# Reading a nanobody interface on bacterial superoxide dismutase

The surface this nanobody covers on its target, a bacterial superoxide dismutase, combines an aromatic patch near the start of the chain with loops and short helices rich in charged side chains. Every structure and binding outcome here is computed, and none has been measured.

Target sequence: MYRVIEMYGDYEPWWFIEGWEEDVIMSQSFDKYYDALKYYKSCWFELEKKNPLYKSRSDLMTIFWDPADKRWCDECDEYLQQYHSLALLQDEQVIPDEKLRPGYEKQTGQEKHRSCRMKWR

Starting nanobody: QVQLQESGGGLVQPGGSLRLSCAASGLTISNYILSWYRQAPGKERELVATTESFGDDTQYADSVKGRFTISRDNAKNTVSLQMNSLKPEDTAVYYCNLLYNVLGSRDEYWGQGTQVTVSS

The two are predicted to dock like this:
């Protein structure tokens, strides 16, 4: 089973911070990989329209962001970049190496380091 | 049984280099977030470097950025920390950490630690 998720929050999808499921704003399940991939690409295009920057990876995870979209974090004593993100998961896990898609790897920006992220819960 | 074995610590002069290694047995590291932590006497344990399961996004503590490099070798089932331009402030016990946190399940392992001492 395949699932395409959209998330919005403080973290890129590939860190899976404890409680990451609370950042999920859309989720769609598919029996067939190709159907999930079509849906992933459709969501990708829509998010690209709304966000000036992205980083798309061959493991079918992407972050989209606007540099102006930040929130203050009291615990971190800093502003945190907010990310809209997509992930395509297989059986609730990252996709296996044989399904990597190198042609999907592209970016217009780079994620930002932050000290708050370095502290795991 | 899962075991993490750190090696490569020791005594080094300021400005010197060390390479720490953490060999895992009883699991395959490829899907884990890999990290190095350190703890100096009387201080809280702090994250030094981390890399996610794909190996693309890698983060460093500000105090070590540009001097330390984390790397993973899935074929050898090891994570390493290359430490260059060492300072007395880097003196600590260094721990490797493996974290799998998908599906709301958390699976975390710690090494026993290896001492790094930077002193004249």
């Amino acid at each position: 089973m395949y699932r395409v998720i959209e998330m919005y929050g403080d973290y890129e999808p590939w860190w899976f911070i404890e409680g990451w499921e609370e950042d999920v704003i859309m989720s769609q399940s598919f029996d067939k990989y190709y159907d999930a991939l079509k849906y992933y690409k459709s969501c990708w295009f829509e998010l690209e329209k709304k966000n000036p920057l992205y980083k798309s990876r061959s493991d079918l995870m992407t972050i989209f962001w606007d540099p102006a979209d930040k929130r203050w974090c009291d615990e971190c004593d800093e502003y945190l970049q907010q990310y809209h993100s997509l992930a395509l998961l297989q059986d609730e896990q990252v996709i296996p190496d044989e399904k990597l898609r190198p042609g999907y790897e592209k970016q217009t920006g780079q994620e930002k380091h932050r000290s708050c992220r370095m502290k795991w819960r | 049984q899962v075991q993490l074995q750190e090696s490569g610590g020791g005594l080094v002069q300021p400005g010197g280099s060390l390479r720490l290694s953490c060999a895992a047995s009883g699991l395959t590291i490829s899907n884990y977030i890999l990290s190095w932590y350190r703890q100096a006497p009387g201080k809280e344990r702090e994250l030094v470097a981390t890399t996610e399961s794909f190996g693309d996004d890698t983060q460093y503590a500000d105090s070590v950025k540009g001097r330390f490099t984390i790397s993973r070798d899935n074929a050898k089932n090891t994570v390493s920390l290359q430490m260059n331009s060492l300072k007395p402030e880097d003196t600590a016990v260094y721990y490797c950490n493996l974290l799998y946190n998908v599906l709301g399940s958390r699976d975390e392992y710690w090494g026993q630690g290896t001492q790094v001492t930077v002193s004249s």

Residues are numbered sequentially along each chain, without an antibody numbering scheme. CDR1, CDR2 and CDR3 are the nanobody's binding loops, and mutations always belong to the binder. Each round is compared with the parent, the best design so far, beginning with the starting nanobody.

## The CDR2 and CDR1 loops

Round 1: What happens when E52L and D57K together replace two acidic residues in CDR2?

Prediction: Affinity falls sharply, and the parent stays. In the parent, binder E52 forms a salt bridge with target R57, binder D57 hydrogen-bonds to target W14 and W15, and both rest against those tryptophans. Leucine cannot form the bridge, and lysine reverses a charge. The variant has no reliable pose, and neither mutation can be blamed separately.

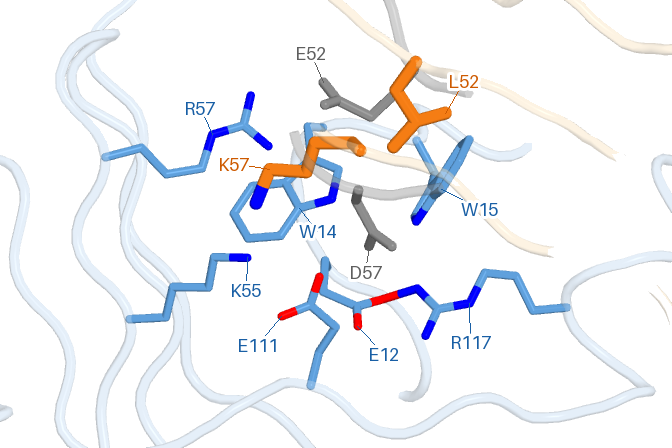
E52L and D57K are overlaid on the parent's pose near target W14, W15 and R57, with old side chains gray, new ones orange and target residues blue. Throughout, dashed lines are the polar contacts of just the one model drawn; the text goes by what most predictions agree on, which may be fewer bonds.

Round 2: How does S30R, a long, positive side chain in CDR1, affect the design?

Prediction: The variant comes out far ahead and becomes the parent. Serine makes no lasting contact, whereas arginine forms a salt bridge with target D97 and a hydrogen bond to the backbone of target I95. Nearby, binder N31 gains a hydrogen bond to target Q93. Arginine's reach and charge appear to recruit a stretch of target that serine leaves unused.

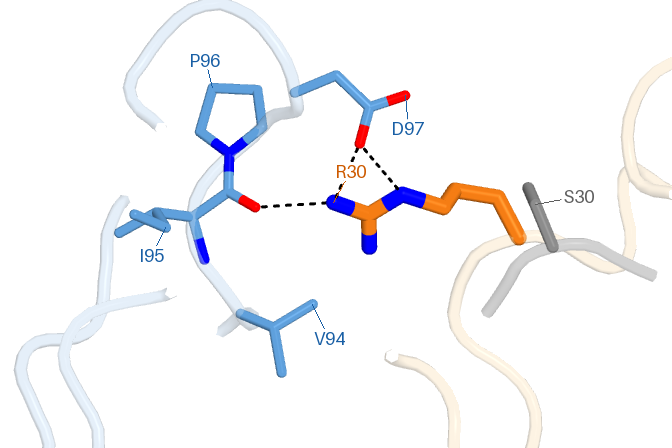
S30R is shown beside target V94, I95, P96 and D97.

Round 3: What does a positive charge do further along CDR1, with I33K?

Prediction: Affinity drops steeply, so I33 is kept. The isoleucine lies against target W15, and with lysine the model finds no convincing pose. A likely reason is that a charged group is costly to shield from water beside an aromatic ring that previously had a hydrophobic partner.

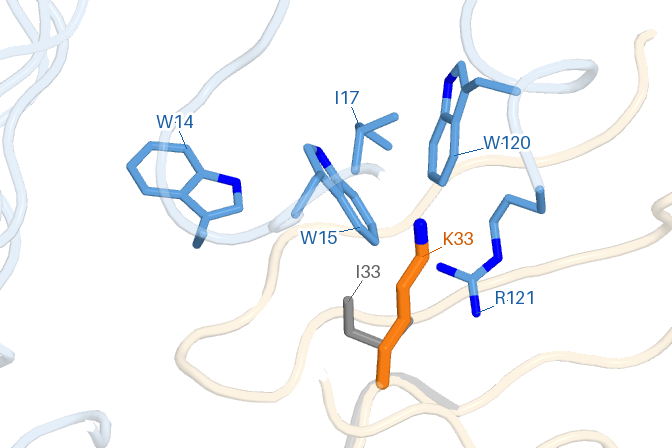
I33K is overlaid on the parent's pose near target W14, W15, W120 and R121.

## CDR3 and the target's aromatic patch

Round 4: What follows from placing an aromatic ring in CDR3 with N101Y?

Prediction: Affinity is essentially unchanged, and the parent stays. Asparagine hydrogen-bonds to the backbone of target F16. Tyrosine gives up that bond and leans on target E18 and W20, apparently an even trade of a polar contact for packing.

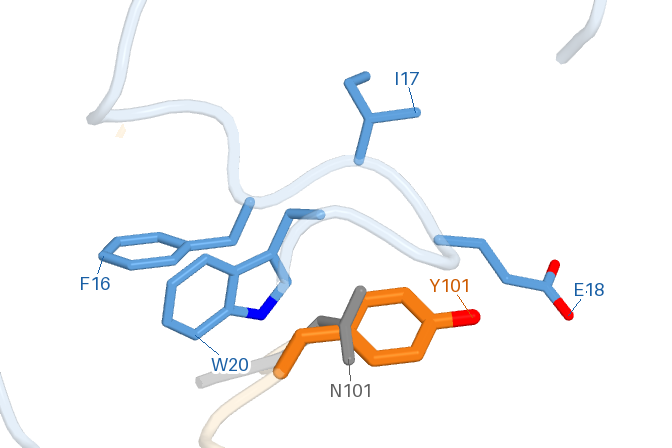
N101Y is shown with target F16, I17, E18 and W20.

Round 5: How does the neighboring position respond to V102H?

Prediction: The variant finishes level with the parent and is not adopted. Valine sits against target F16, while histidine only grazes target E21. Binder L103 loses its packing on target E92 but gains a backbone hydrogen bond to E21, so the loop seems to offset its losses by settling differently.

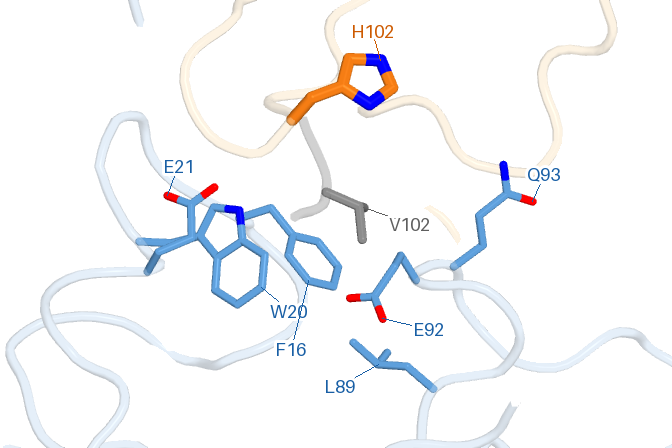
V102H is shown among target F16, W20, E21 and E92.

## CDR2 and CDR3 along the charged surface

Round 6: What comes of exchanging a CDR2 ring for a flexible, positive side chain through F54K?

Prediction: Affinity holds about steady, and the parent remains. Phenylalanine packs against target R57, D59 and L100. Lysine keeps the R57 contact and forms a salt bridge with target E105, while binder D56 loses its bridge to target R57. The new charge pair probably just compensates for what is lost.

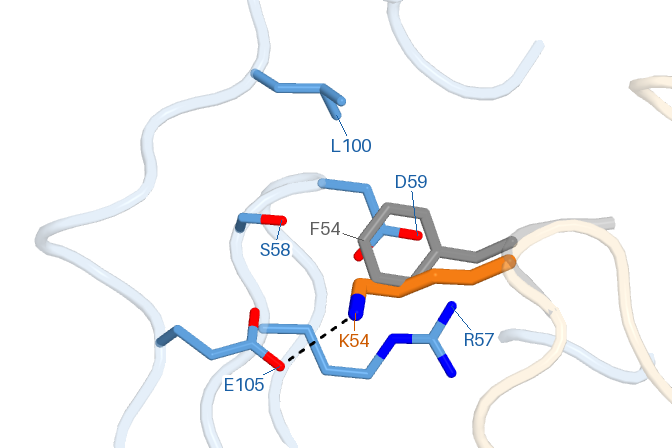
F54K is shown near target R57, D59, L100 and E105.

Round 7: Binder D57 is small and acidic, so what does D57Y do?

Prediction: The variant falls far behind and is dropped. Aspartate sits near the like charges of target E12 and E111, which might make its removal look attractive. However, it also hydrogen-bonds to target W14 and W15, and tyrosine yields no dependable pose. The ring may be too bulky to preserve that arrangement.

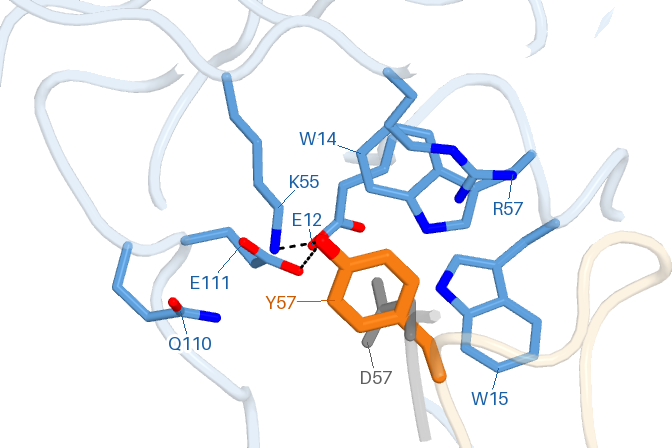
D57Y is shown with target E12, W14, W15 and E111.

Round 8: What is the effect of shrinking a CDR3 side chain with Y100S?

Prediction: Affinity falls heavily, and Y100 stays. The tyrosine rests on target Q93, and the serine variant cannot be placed with confidence. That modest contact hardly explains so large a loss, though the ring may also support the loop's shape.

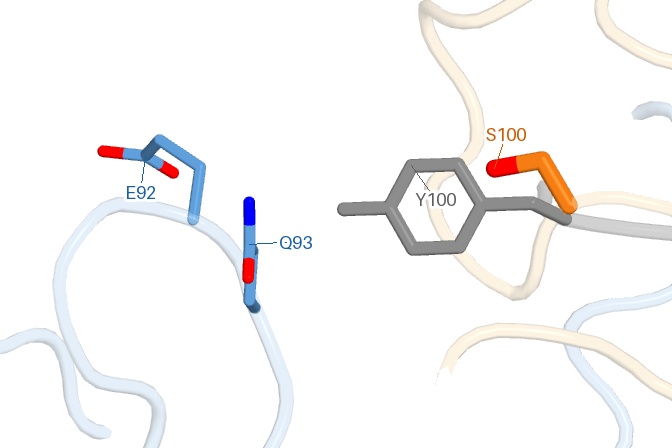
Y100S is overlaid on the parent's pose beside target E92 and Q93.

Round 9: What about D57N, which keeps aspartate's size but removes its charge?

Prediction: This variant also comes out far behind and is discarded. Asparagine still packs against target W14 and W15 but no longer hydrogen-bonds to them, and binder F54 loses contact with target L100. Size alone therefore cannot explain the results at this position. The carboxylate's hydrogen bonds seem to outweigh repulsion from nearby target glutamates.

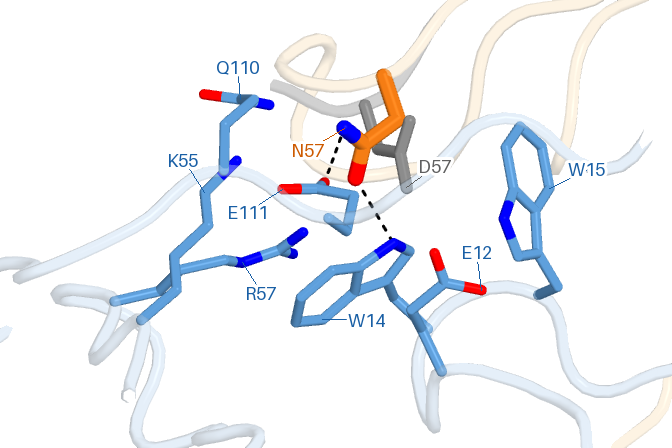
D57N is shown with target E12, W14, W15 and E111.

Round 10: How does the smaller hydrophobic side chain of F54L fare in CDR2?

Prediction: Affinity rises, and this variant, carrying S30R and F54L, is the new parent. Leucine touches the same target residues as phenylalanine: R57, D59 and L100. Elsewhere, binder T50 gains packing on target W120, and binder Q59 on target R117. The local contacts do not explain the gain, but a smaller side chain may let CDR2 seat more comfortably.

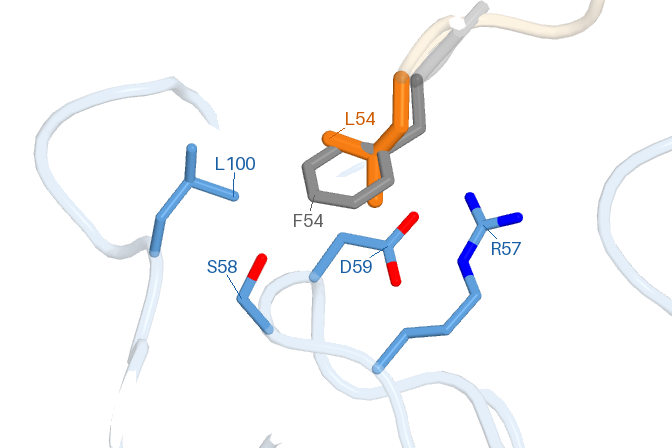
F54L is shown against target R57, S58, D59 and L100.

## Across the three binding loops

Round 11: With L54 in place, what happens when R30S restores the original CDR1 serine?

Prediction: Affinity drops sharply, so R30 is retained. The salt bridge to target D97 and the hydrogen bond to the target I95 backbone disappear, and serine offers no steady replacement. This mirrors round 2 and supports a role for arginine with either phenylalanine or leucine at binder position 54.

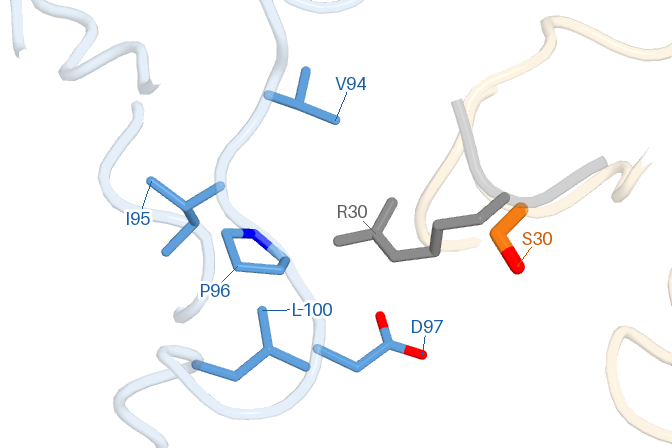
R30S is shown near target I95, P96 and D97.

Round 12: What results from pairing R30E in CDR1 with Q59W in CDR2?

Prediction: The pair lands far behind the parent and is set aside. Glutamate replaces the partner of target D97 with a like charge. Tryptophan adds bulk where binder Q59 fits against target W15, R117 and W120. No trustworthy pose emerges, and since losing R30 is already costly, this round says little about Q59W itself.

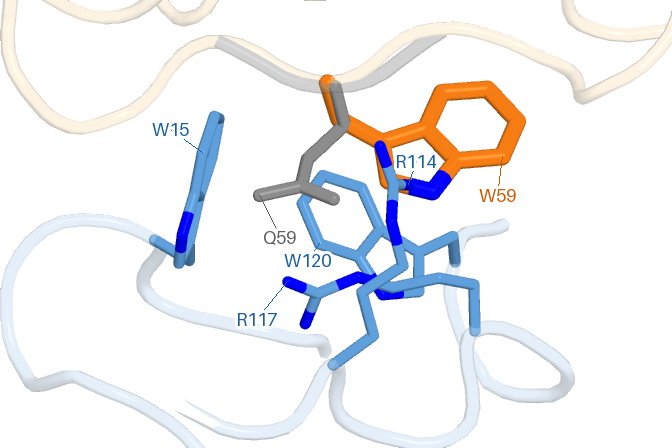
Q59W is overlaid on the parent's pose near target W15, R117 and W120.

Round 13: How do T51E in CDR2 and V102L in CDR3 perform together?

Prediction: Affinity falls, and the parent is unchanged. Binder position 51 only brushes target W15 with either side chain. Leucine at 102 extends valine's contact with target F16 to W20, E92 and Q93, but binder R106 loses its salt bridge to target E18. Either mutation could be responsible, and broader packing does not guarantee a better prediction.

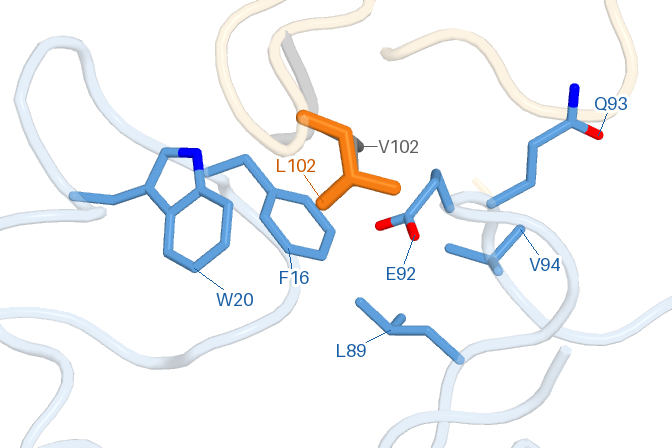
V102L is shown among target F16, W20, E92 and Q93.

Round 14: What do N31Q and I33E do when both enter CDR1?

Prediction: The variant trails by a wide margin and is not kept. In the parent, binder N31 hydrogen-bonds to target Q93, and binder I33 packs on target W15. The variant adopts a different pose, with its Q31 against target F45 and its E33 lacking a stable partner. This fits the idea that position 33 tolerates charge poorly, although N31Q may contribute.

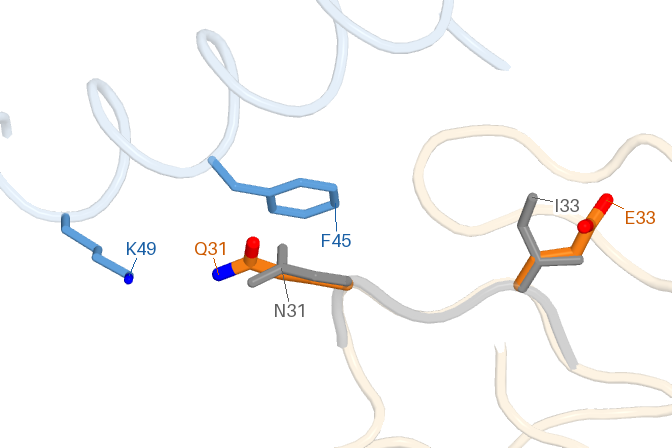
N31Q and I33E are shown near target F45 and K49, with the parent overlaid on the new pose.

Round 15: What happens when S53T in CDR2 accompanies V102H in CDR3?

Prediction: The pair comes out ahead, and both mutations pass into the new parent. Serine only skims the target, whereas threonine, with its extra methyl group, packs against target F16 and V94. Histidine gives up valine's F16 contact and touches the target lightly. Binder R30 and N31 also gain contacts with target V94. Because V102H was neutral in an earlier parent, threonine is a plausible source of the gain, but it is never tested alone.

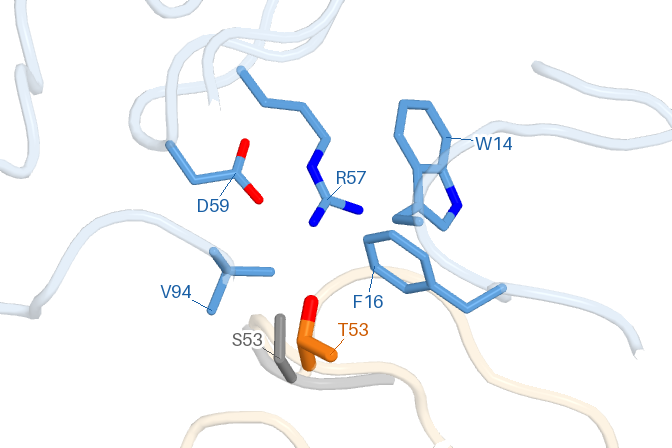
S53T is shown with target F16, R57, D59 and V94.

Round 16: How does a large, nonpolar side chain behave in CDR1 with R30F?

Prediction: Affinity falls steeply, and arginine stays. Phenylalanine packs along target V94, I95 and P96 but cannot reproduce the salt bridge to D97 or the hydrogen bond to the I95 backbone. Taken with the serine result, this suggests that the position needs arginine's polar tip as well as its reach.

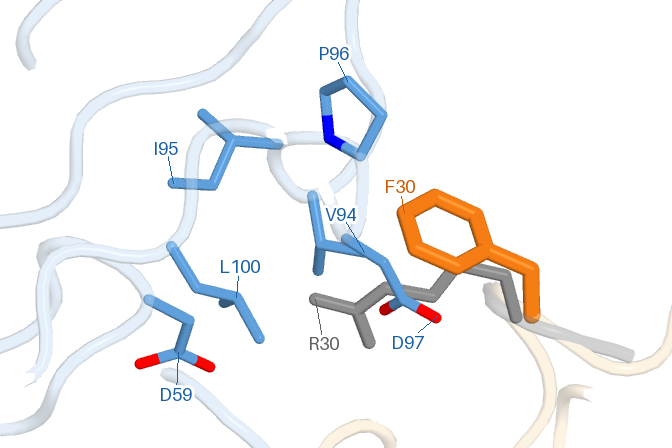
R30F is shown along target V94, I95, P96 and D97.

Round 17: What is the outcome of L54H in CDR2 combined with G104V in CDR3?

Prediction: The variant ends up far behind, leaving the parent in place. Histidine keeps leucine's contacts with target R57 and L100 but loses D59. Glycine at 104 lightly touches target E21, while valine makes no persistent contact and may restrict the loop's backbone. Binder T53 also loses its packing on target F16. The two mutations' effects cannot be separated.

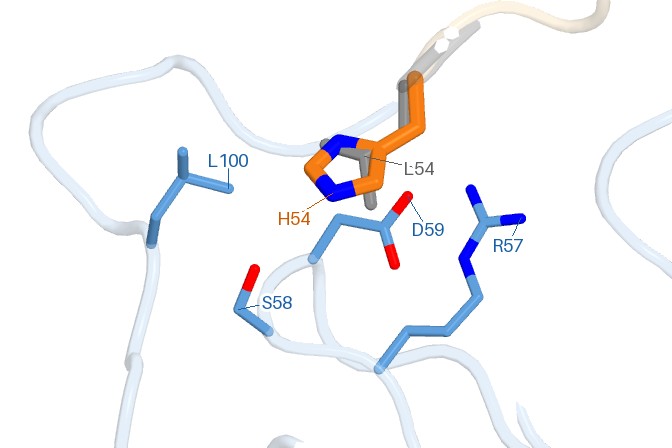
L54H is shown near target R57, S58, D59 and L100.

## The complete interface

The best design comes from round 15 and carries S30R, S53T, F54L and V102H. Its predicted affinity is far above that of the starting nanobody, and its interface is modelled with confidence.

Final nanobody: QVQLQESGGGLVQPGGSLRLSCAASGLTIRNYILSWYRQAPGKERELVATTETLGDDTQYADSVKGRFTISRDNAKNTVSLQMNSLKPEDTAVYYCNLLYNHLGSRDEYWGQGTQVTVSS

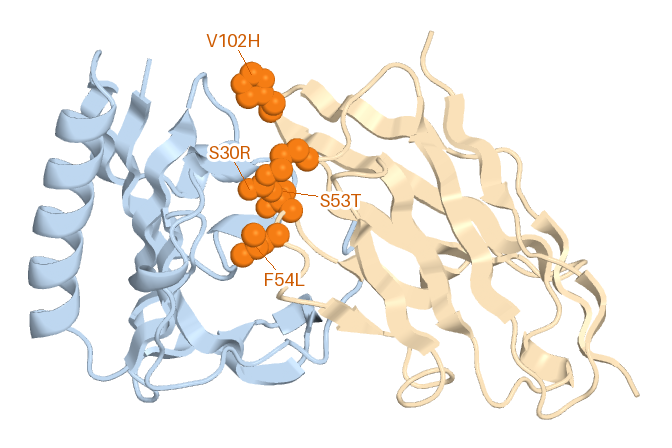
The final complex shows the target in pale blue, the binder in pale orange and side chains that differ from the start as orange spheres.

## What this target wants from a binder

The predictions favor arginine at binder position 30, reaching target D97 and the I95 backbone, and aspartate at 57, hydrogen-bonding to target W14 and W15. They also favor hydrophobic isoleucine at 33 against target W15 and tyrosine at 100 beside target E92 and Q93. Binder E52 pairs with target R57, although its contribution is not isolated.

At binder position 54, leucine is preferred against target R57, D59 and L100, while lysine only matches phenylalanine. Threonine at 53, against target F16 and V94, is favored in combination with H102. Binder positions 101 and 102 tolerate some variation.

The changes to avoid, according to these predictions, are removing R30, adding charge at 33, shrinking Y100 to serine, and replacing binder D57 merely because acidic target residues lie nearby.